# Tuning an antibody against a YgjP-like metallopeptidase

A phenylalanine sits on a helix of the target, close to a loop that carries a second phenylalanine, a tyrosine and a proline. This aromatic patch, edged with lysines, is where the starting antibody Fv rests. The target is a YgjP-like metallopeptidase domain-containing protein from Bacillota.

Target sequence: MVCMREYNKERLRKAIELWYREEGVRIIKDRVEHYLKFYPVKPRSIKVKEQKRRWGSCTYYNDLLFNWRCIMAPLKVVDYIVVHEMTHMVHKDHSKNYWNFVSKIIPNYKEQKMWLKENGIIMDI

Starting design: VH: EVQLVESGGGLVQPGGSLRLSCAASGYTFSSYVIHWVRQAPGKGLEWVGYNYAPIDYTNYNEKFKGRFTISSDKSKNTAYLQMNSLRAEDTAVYYCSRQQYSGSLAYWGQGTLVTVSS VL: DIQMTQSPSSLSASVGDRVTITCRASQAIYRKLAWYQQKPGKAPKLLIYSASSLQTGVPSRFSGSGSGTDFTLTISSLQPEDFATYYCQEIYTDPWTFGQGTKVEIK

The two are predicted to dock like this:
Amino acid sequence: MVCMREYNKERLRKAIELWYREEGVRIIKDRVEHYLKFYPVKPRSIKVKEQKRRWGSCTYYNDLLFNWRCIMAPLKVVDYIVVHEMTHMVHKDHSKNYWNFVSKIIPNYKEQKMWLKENGIIMDI
Amino acid sequence: EVQLVESGGGLVQPGGSLRLSCAASGYTFSSYVIHWVRQAPGKGLEWVGYNYAPIDYTNYNEKFKGRFTISSDKSKNTAYLQMNSLRAEDTAVYYCSRQQYSGSLAYWGQGTLVTVSS
Amino acid sequence: DIQMTQSPSSLSASVGDRVTITCRASQAIYRKLAWYQQKPGKAPKLLIYSASSLQTGVPSRFSGSGSGTDFTLTISSLQPEDFATYYCQEIYTDPWTFGQGTKVEIK
């Protein structure tokens, strides 16, 4: 009885996680596609995977990587994460020029940045 | 065929101002970065800055910030370099160039000469 | 700012020679490096982008190599039209910096 209940609970968690991962790939790639028109360079690759304590990254070769857990945030926050990493294709650090670029795409980006600071640690299943 | 034509160069006295234009054709102006690069007589190439028209983003070499202003007008397919408080050391050929997606400067105008002299 | 140092500043070579020009960055720029050719009175012409990629319309005798800080432009068999000044440029971080140039002259 108890073992069967725990087995079914674990299967449910894995099914929910798989659904989030699949939706995360779809949503994040859709948002990247939406923002491509704002960038003078293109990513080499776009990947969505499991990560802890990071929402995304951009390599020196313009490979974009996103944490699927990003979709647990409101869409405006997902967009901010996408733009945050895509802007690293133009500026390698968080300089004044980096944030000036972000602000041209998301003028109110500070709201989404604050949301992540306050809520990011609870985005798990 | 991508074409870039600079204009507005000439003789100007120290302390003066001059506006350079870069007329673009043969591509969607609003999709690409336009750079300004200068070359003093007998010297190498020096990056001035760029404008990215789709989001009206401008980036400058700090050496010129405050004196030079880079802008564009999408309705005229034209980029601009406004130069103020000109000095003798600003004497150079000024080029505009269109960036390609790799970030490199694939297309160049012929250049326009600016001479700053009394 | 990143300093880009080219070597040599000038060289003399004969038609058919293999010519090698080097460019060194003061810090890692990975593959964010371009090579340009400039003839007197003309605008620069892009030869190589992303350190080693040949620009469309550029003859295959031109090649680029390197990553990180040390980069090389090679002309495998120098032709009469290749006598020019060559510049490298980093596009890794602002300000975007050119090397000082290498003049290739006929011997």
């Amino acid at each position: 009885m108890v073992c069967m209940r725990e087995y079914n609970k674990e299967r449910l968690r894995k099914a929910i996680e798989l659904w989030y991962r699949e939706e995360g790939v779809r949503i994040i790639k859709d948002r990247v596609e939406h923002y491509l028109k704002f960038y003078p360079v293109k990513p080499r690759s776009i990947k969505v995977k499991e990560q802890k304590r990071r929402w995304g990254s951009c390599t020196y070769y313009n490979d974009l990587l996103f944490n699927w857990r990003c979709i647990m945030a409101p869409l405006k926050v997902v967009d901010y994460i996408v733009v945050h990493e895509m802007t690293h294709m133009v500026h390698k650090d968080h300089s004044k020029n980096y944030w000036n670029f972000v602000s041209k795409i998301i003028p109110n980006y500070k709201e989404q940045k604050m949301w992540l600071k306050e809520n990011g640690i609870i985005m798990d299943i | 065929e991508v074409q870039l034509v600079e204009s507005g160069g000439g003789l100007v006295q120290p302390g003066g101002s001059l506006r350079l234009s870069c007329a673009a054709s043969g591509y969607t102006f609003s999709s690409y970065v336009i750079h300004w690069v200068r070359q003093a007589p007998g010297k190498g190439l020096e990056w001035v800055g760029y404008n990215y028209a789709p989001i009206d983003y401008t980036n400058y070499n700090e050496k010129f910030k405050g004196r030079f202003t880079i802008s564009s007008d999408k309705s005229k397919n034209t980029a601009y370099l406004q130069m103020n408080s000109l000095r003798a050391e600003d004497t150079a050929v000024y080029y505009c160039s269109r960036q390609q997606y790799s970030g490199s400067l694939a297309y160049w105008g012929q250049g326009t000469l600016v001479t700053v002299s009394s | 700012d990143i300093q880009m140092t080219q070597s040599p500043s000038s060289l003399s070579a004969s038609v058919g020679d293999r010519v090698t020009i080097t460019c060194r960055a003061s810090q890692a720029i990975y593959r964010k490096l371009a090579w340009y050719q400039q003839k007197p009175g003309k605008a620069p012409k892009l030869l190589i982008y992303s350190a080693s990629s040949l620009q469309t319309g550029v003859p295959s005798r031109f090649s680029g190599s390197g990553s990180g800080t040390d980069f090389t432009l090679t002309i495998s068999s120098l032709q009469p039209e290749d006598f020019a000044t060559y510049y490298c440029q980093e596009i890794y971080t602002d300000p975007w910096t050119f090397g000082q140039g290498t003049k290739v002259e006929i011997k």

Every structure and outcome here comes from computation, with no laboratory measurement behind it. Antibody residues are marked heavy or light, and numbering runs sequentially along each chain rather than following an antibody scheme. Each variant is built on the best design so far, called the reference, and compared with it.

## 1. Heavy Y to G at position 57

Heavy Y57, in CDR-H2, hydrogen-bonds to target H91 and the backbone of N97, and lies against N100 and F101. With glycine there, the variant is predicted to bind far worse and is dropped. No reliable pose emerges, probably because glycine supplies neither a ring for packing nor a hydroxyl for hydrogen bonding.

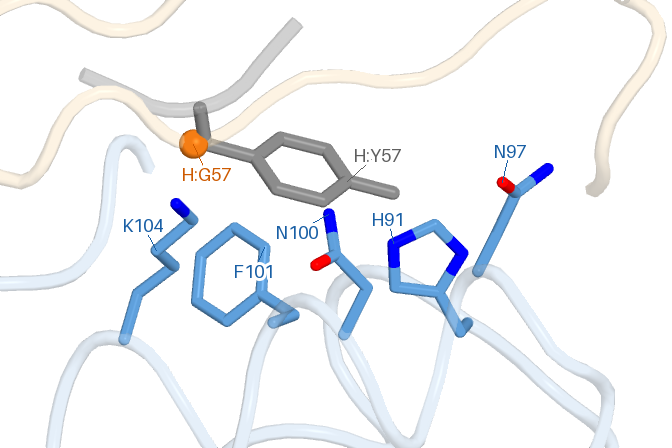
Heavy Y to G at position 57, with the old side chain in gray, the new residue in orange and target H91, N97, N100, F101 and K104 in blue. The close-ups each come from a single predicted structure, whose polar contacts are dashed; a bond that most other predictions lack is treated as absent in the text.

## 2. Light I to Y at position 91

Light I91, in CDR-L3, has no consistent contact with the target. The tyrosine variant performs about the same in silico, so the reference stays. The larger ring finds no lasting partner either, which likely explains the indifference.

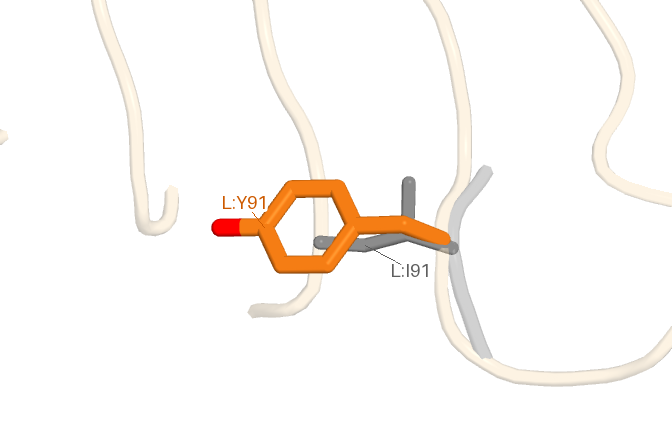
Light I to Y at position 91, with no target residue near enough to show.

## 3. Heavy Y to E at position 52

Heavy Y52, in CDR-H2, nestles against target F38, Y39, P40 and F101 and hydrogen-bonds to the Y39 backbone. With glutamate, the modelled interface deteriorates sharply, and the edit is discarded. The antibody can no longer be placed with confidence. A carboxylate is costly to strip of water, and this largely nonpolar patch probably offers little in return.

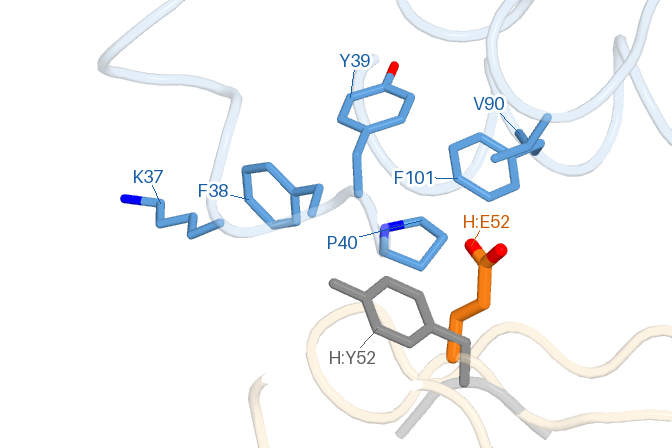
Heavy Y to E at position 52, beside target F38, Y39, P40 and F101.

## 4. Heavy Y to F at position 52, light Y to F at position 30

Both edits remove a hydroxyl. Heavy Y52 covers the aromatic patch and bonds to the target Y39 backbone, while light Y30, in CDR-L1, leans on target Y60. The variant is predicted to bind about as well as the reference, which is retained.

Heavy F52 still meets target F38, Y39 and P40, though the hydrogen bond and the F101 contact are gone. Light F30 stays on target Y60. The rings appear to matter more than their hydroxyls.

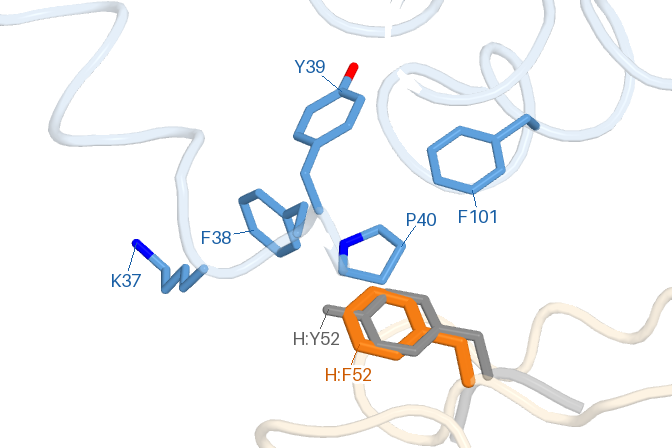
Heavy Y to F at position 52, with target F38, Y39, P40 and F101.

## 5. Heavy Y to H at position 50

Heavy Y50, in CDR-H2, only grazes target V90 and H91. The histidine variant underperforms badly in silico, yields no trustworthy pose and is set aside. Such faint contacts do not explain the loss; the tyrosine may support the shape of the binding loops.

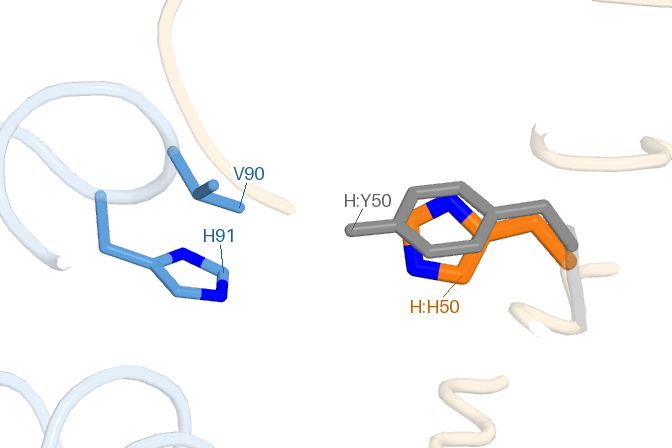
Heavy Y to H at position 50, near target V90 and H91.

## 6. Heavy P to V at position 54

Heavy P54, also in CDR-H2, brushes target K37. With valine, the modelled interface improves, and this variant becomes the reference.

Heavy V54 lightly touches target F38 as well as K37. A branched nonpolar side chain may suit the edge of the aromatic patch, or losing proline may let the loop settle differently. The contacts change too little to decide.

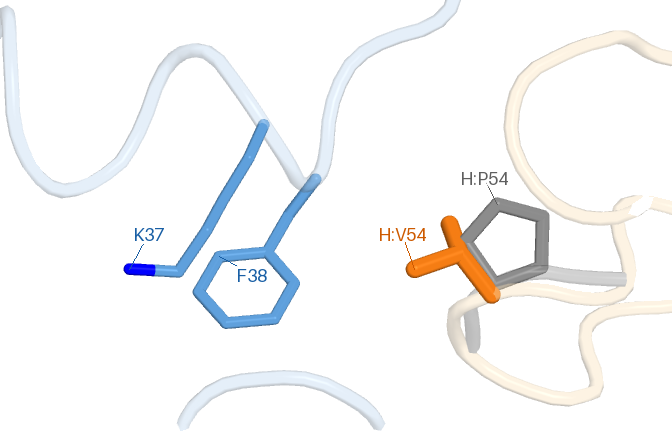
Heavy P to V at position 54, next to target K37 and F38.

## 7. Heavy I to Y at position 55, light Y to L at position 92

Heavy I55 tucks among target F38, F101, K104 and I105. Light Y92, in CDR-L3, rests on target Y60 and K92. The variant is predicted to bind much worse, and neither edit is kept.

There is no dependable pose to inspect. Tyrosine may be too bulky for the isoleucine's niche, and leucine may lack the flat face that suited target Y60. Either edit, or both, could be responsible.

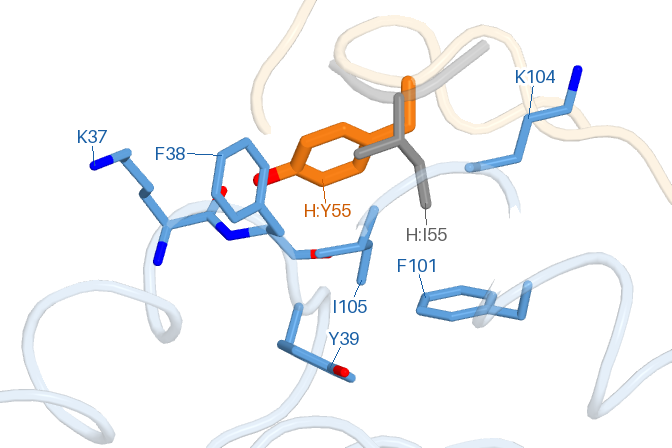
Heavy I to Y at position 55, laid onto the earlier design's pose among target F38, F101, K104 and I105.

## 8. Heavy Y to I at position 52, light Y to I at position 30

Isoleucine replaces both the heavy-chain ring on target F38, Y39, P40 and F101 and the light-chain ring on target Y60. The modelled interface deteriorates severely, leaving the reference in place.

The complex has no convincing arrangement. Since phenylalanines were tolerated at these same positions, hydrophobicity alone seems insufficient: at least one probably needs the shape and reach of an aromatic ring.

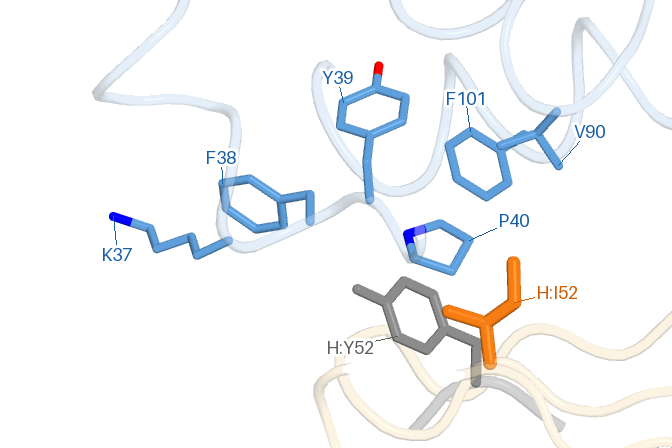
Heavy Y to I at position 52, facing target F38, Y39, P40 and F101.

## 9. Heavy Y to Q at position 52, heavy N to K at position 59

In the reference, heavy Y52 sits on the aromatic patch and heavy N59 hydrogen-bonds to target N97. This variant underperforms by a wide margin in silico and is discarded.

Its placement on the target is uncertain. Losing the ring fits the earlier results at heavy position 52, although a long, charged lysine beside target N97 could also contribute.

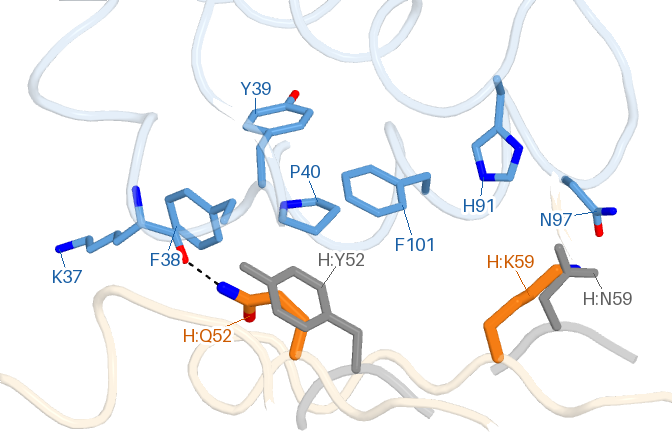
Heavy Y to Q at position 52 and N to K at position 59, with target F38, Y39, P40, H91, N97 and F101.

## 10. Heavy Y to K at position 57

Heavy Y57 bonds to target H91 and the N97 backbone, and here lies along N100, F101 and K104. With lysine, the antibody is predicted to bind far worse, and the edit is dropped.

No credible pose results. As with glycine, the likely cause is loss of the ring and its hydroxyl. A positive charge near target K104 may add to the cost.

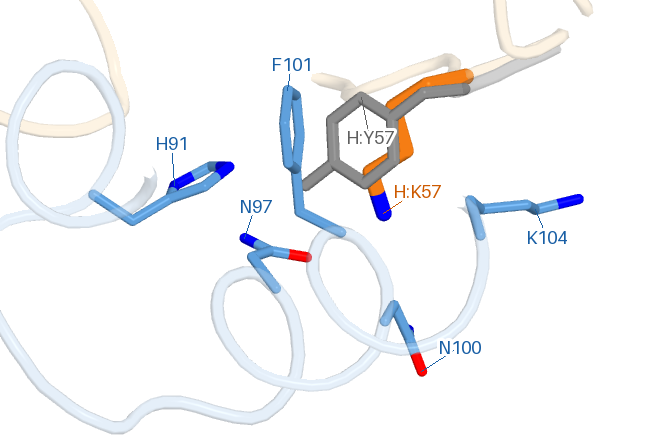
Heavy Y to K at position 57, beside target H91, N97, N100, F101 and K104.

## 11. Heavy Y to F at position 52, heavy Q to D at position 100

Heavy Y52 holds the aromatic patch and the target Y39 backbone, while heavy Q100, in CDR-H3, skims target P40. The variant outperforms the reference in silico, and both edits are carried forward.

Heavy F52 keeps target F38, Y39, P40 and F101 without the hydrogen bond, and heavy D100 still only skims P40. Heavy N59 also loses its bond to target N97, so the contacts do not explain the gain. Aspartate might complement this lysine-rich surface from a distance, but neither edit is tested alone.

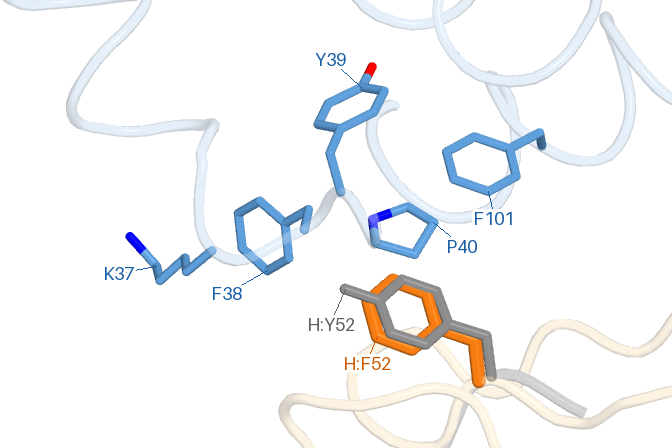
Heavy Y to F at position 52, against target F38, Y39, P40 and F101.

## 12. Heavy D to P at position 56

Heavy D56 makes only glancing contact with target K104, to which its backbone was hydrogen-bonded in the starting design. With proline, the modelled interface deteriorates greatly, so aspartate stays.

The prediction settles on no firm pose. Proline restricts the backbone, and here it may distort the stretch of CDR-H2 that presents heavy I55 and Y57.

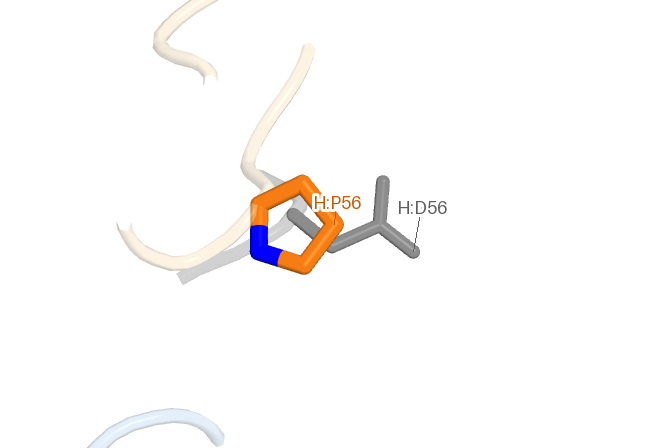
Heavy D to P at position 56, with no target residue close enough to draw.

## 13. Heavy V to A at position 33, heavy N to L at position 59

Heavy V33, in CDR-H1, presses on target P40, while heavy N59 now only just reaches target H91 and N97. The variant is predicted to bind better and takes over as the reference.

Heavy L59 fits against target H91 and N97, and the smaller heavy A33 eases off P40. Heavy Q99 gains a hydrogen bond to the target P40 backbone, and heavy Y101 pairs backbone to backbone with target K42, though light D94 loses its bond to target N97. Alanine may let CDR-H3 approach while leucine fills a gap, but their shares cannot be separated.

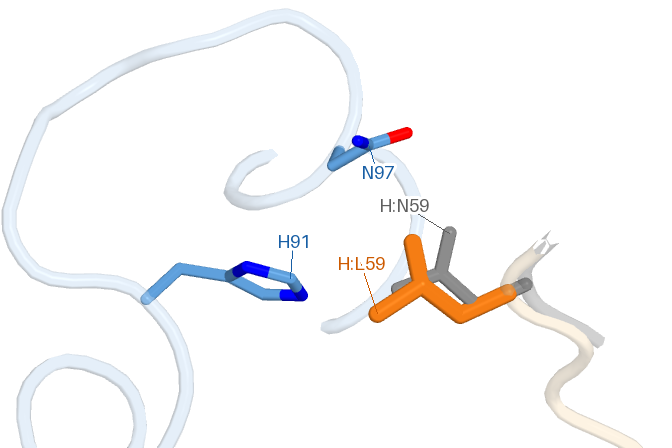
Heavy N to L at position 59, alongside target H91 and N97.

## 14. Heavy L to N at position 59, light R to E at position 31

Heavy L59, lying on target H91 and N97, reverts to asparagine, while light R31, on target Y61, reverses its charge. The modelled interface holds about level, and the reference is kept.

Heavy N59 touches its neighbors only lightly, and light E31 remains on target Y61. Light K32 gains a hydrogen bond to the target Y60 backbone, and light D94 regains its bond to target N97. These may offset the lost packing, or leucine may simply contribute little.

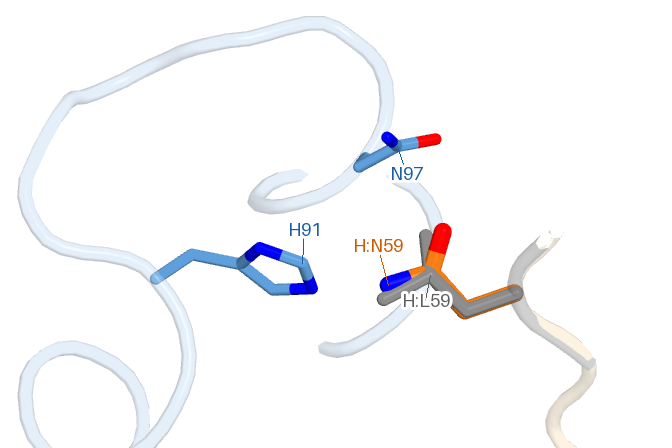
Heavy L to N at position 59, with target H91 and N97.

## The final design

Variant 13 is the best overall and is predicted to bind far better than the starting design. Its edits are all in the heavy chain: V to A at position 33, Y to F at position 52, P to V at position 54, N to L at position 59 and Q to D at position 100.

Final sequence: VH: EVQLVESGGGLVQPGGSLRLSCAASGYTFSSYAIHWVRQAPGKGLEWVGYNFAVIDYTLYNEKFKGRFTISSDKSKNTAYLQMNSLRAEDTAVYYCSRQDYSGSLAYWGQGTLVTVSS VL: DIQMTQSPSSLSASVGDRVTITCRASQAIYRKLAWYQQKPGKAPKLLIYSASSLQTGVPSRFSGSGSGTDFTLTISSLQPEDFATYYCQEIYTDPWTFGQGTKVEIK

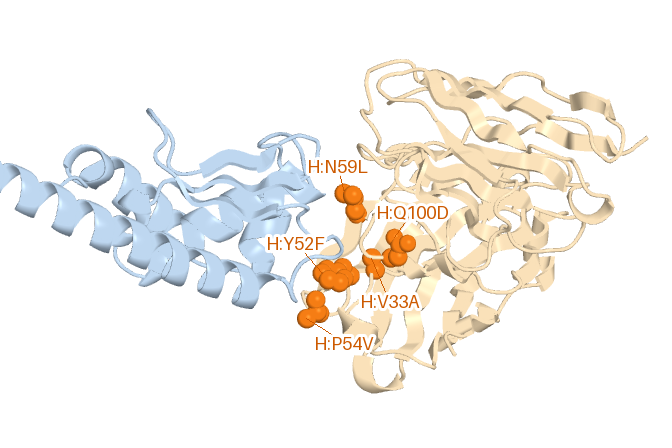
The final complex, with the target in pale blue, the antibody in pale orange and side chains that differ from the start as orange spheres.

## What this target wants

The predictions favor an interface built around CDR-H2. Heavy position 52 suits an aromatic ring against target F38, Y39 and P40, with the hydroxyl optional. Heavy position 57 suits tyrosine, which combines packing on target N100 and F101 with hydrogen bonds to H91 and N97. Heavy Y50 is worth keeping despite its slight contacts. So are heavy I55 and light Y92, although they were only changed together.

Around that core, the predictions favor valine at heavy position 54 and, as pairs, heavy F52 with D100 and heavy A33 with L59. The light chain covers target Y60 and Y61, and in paired edits it tolerates phenylalanine at position 30 and glutamate at position 31.

The modelled results argue against non-aromatic side chains at heavy positions 52 and 57, histidine at heavy position 50 and proline at heavy position 56.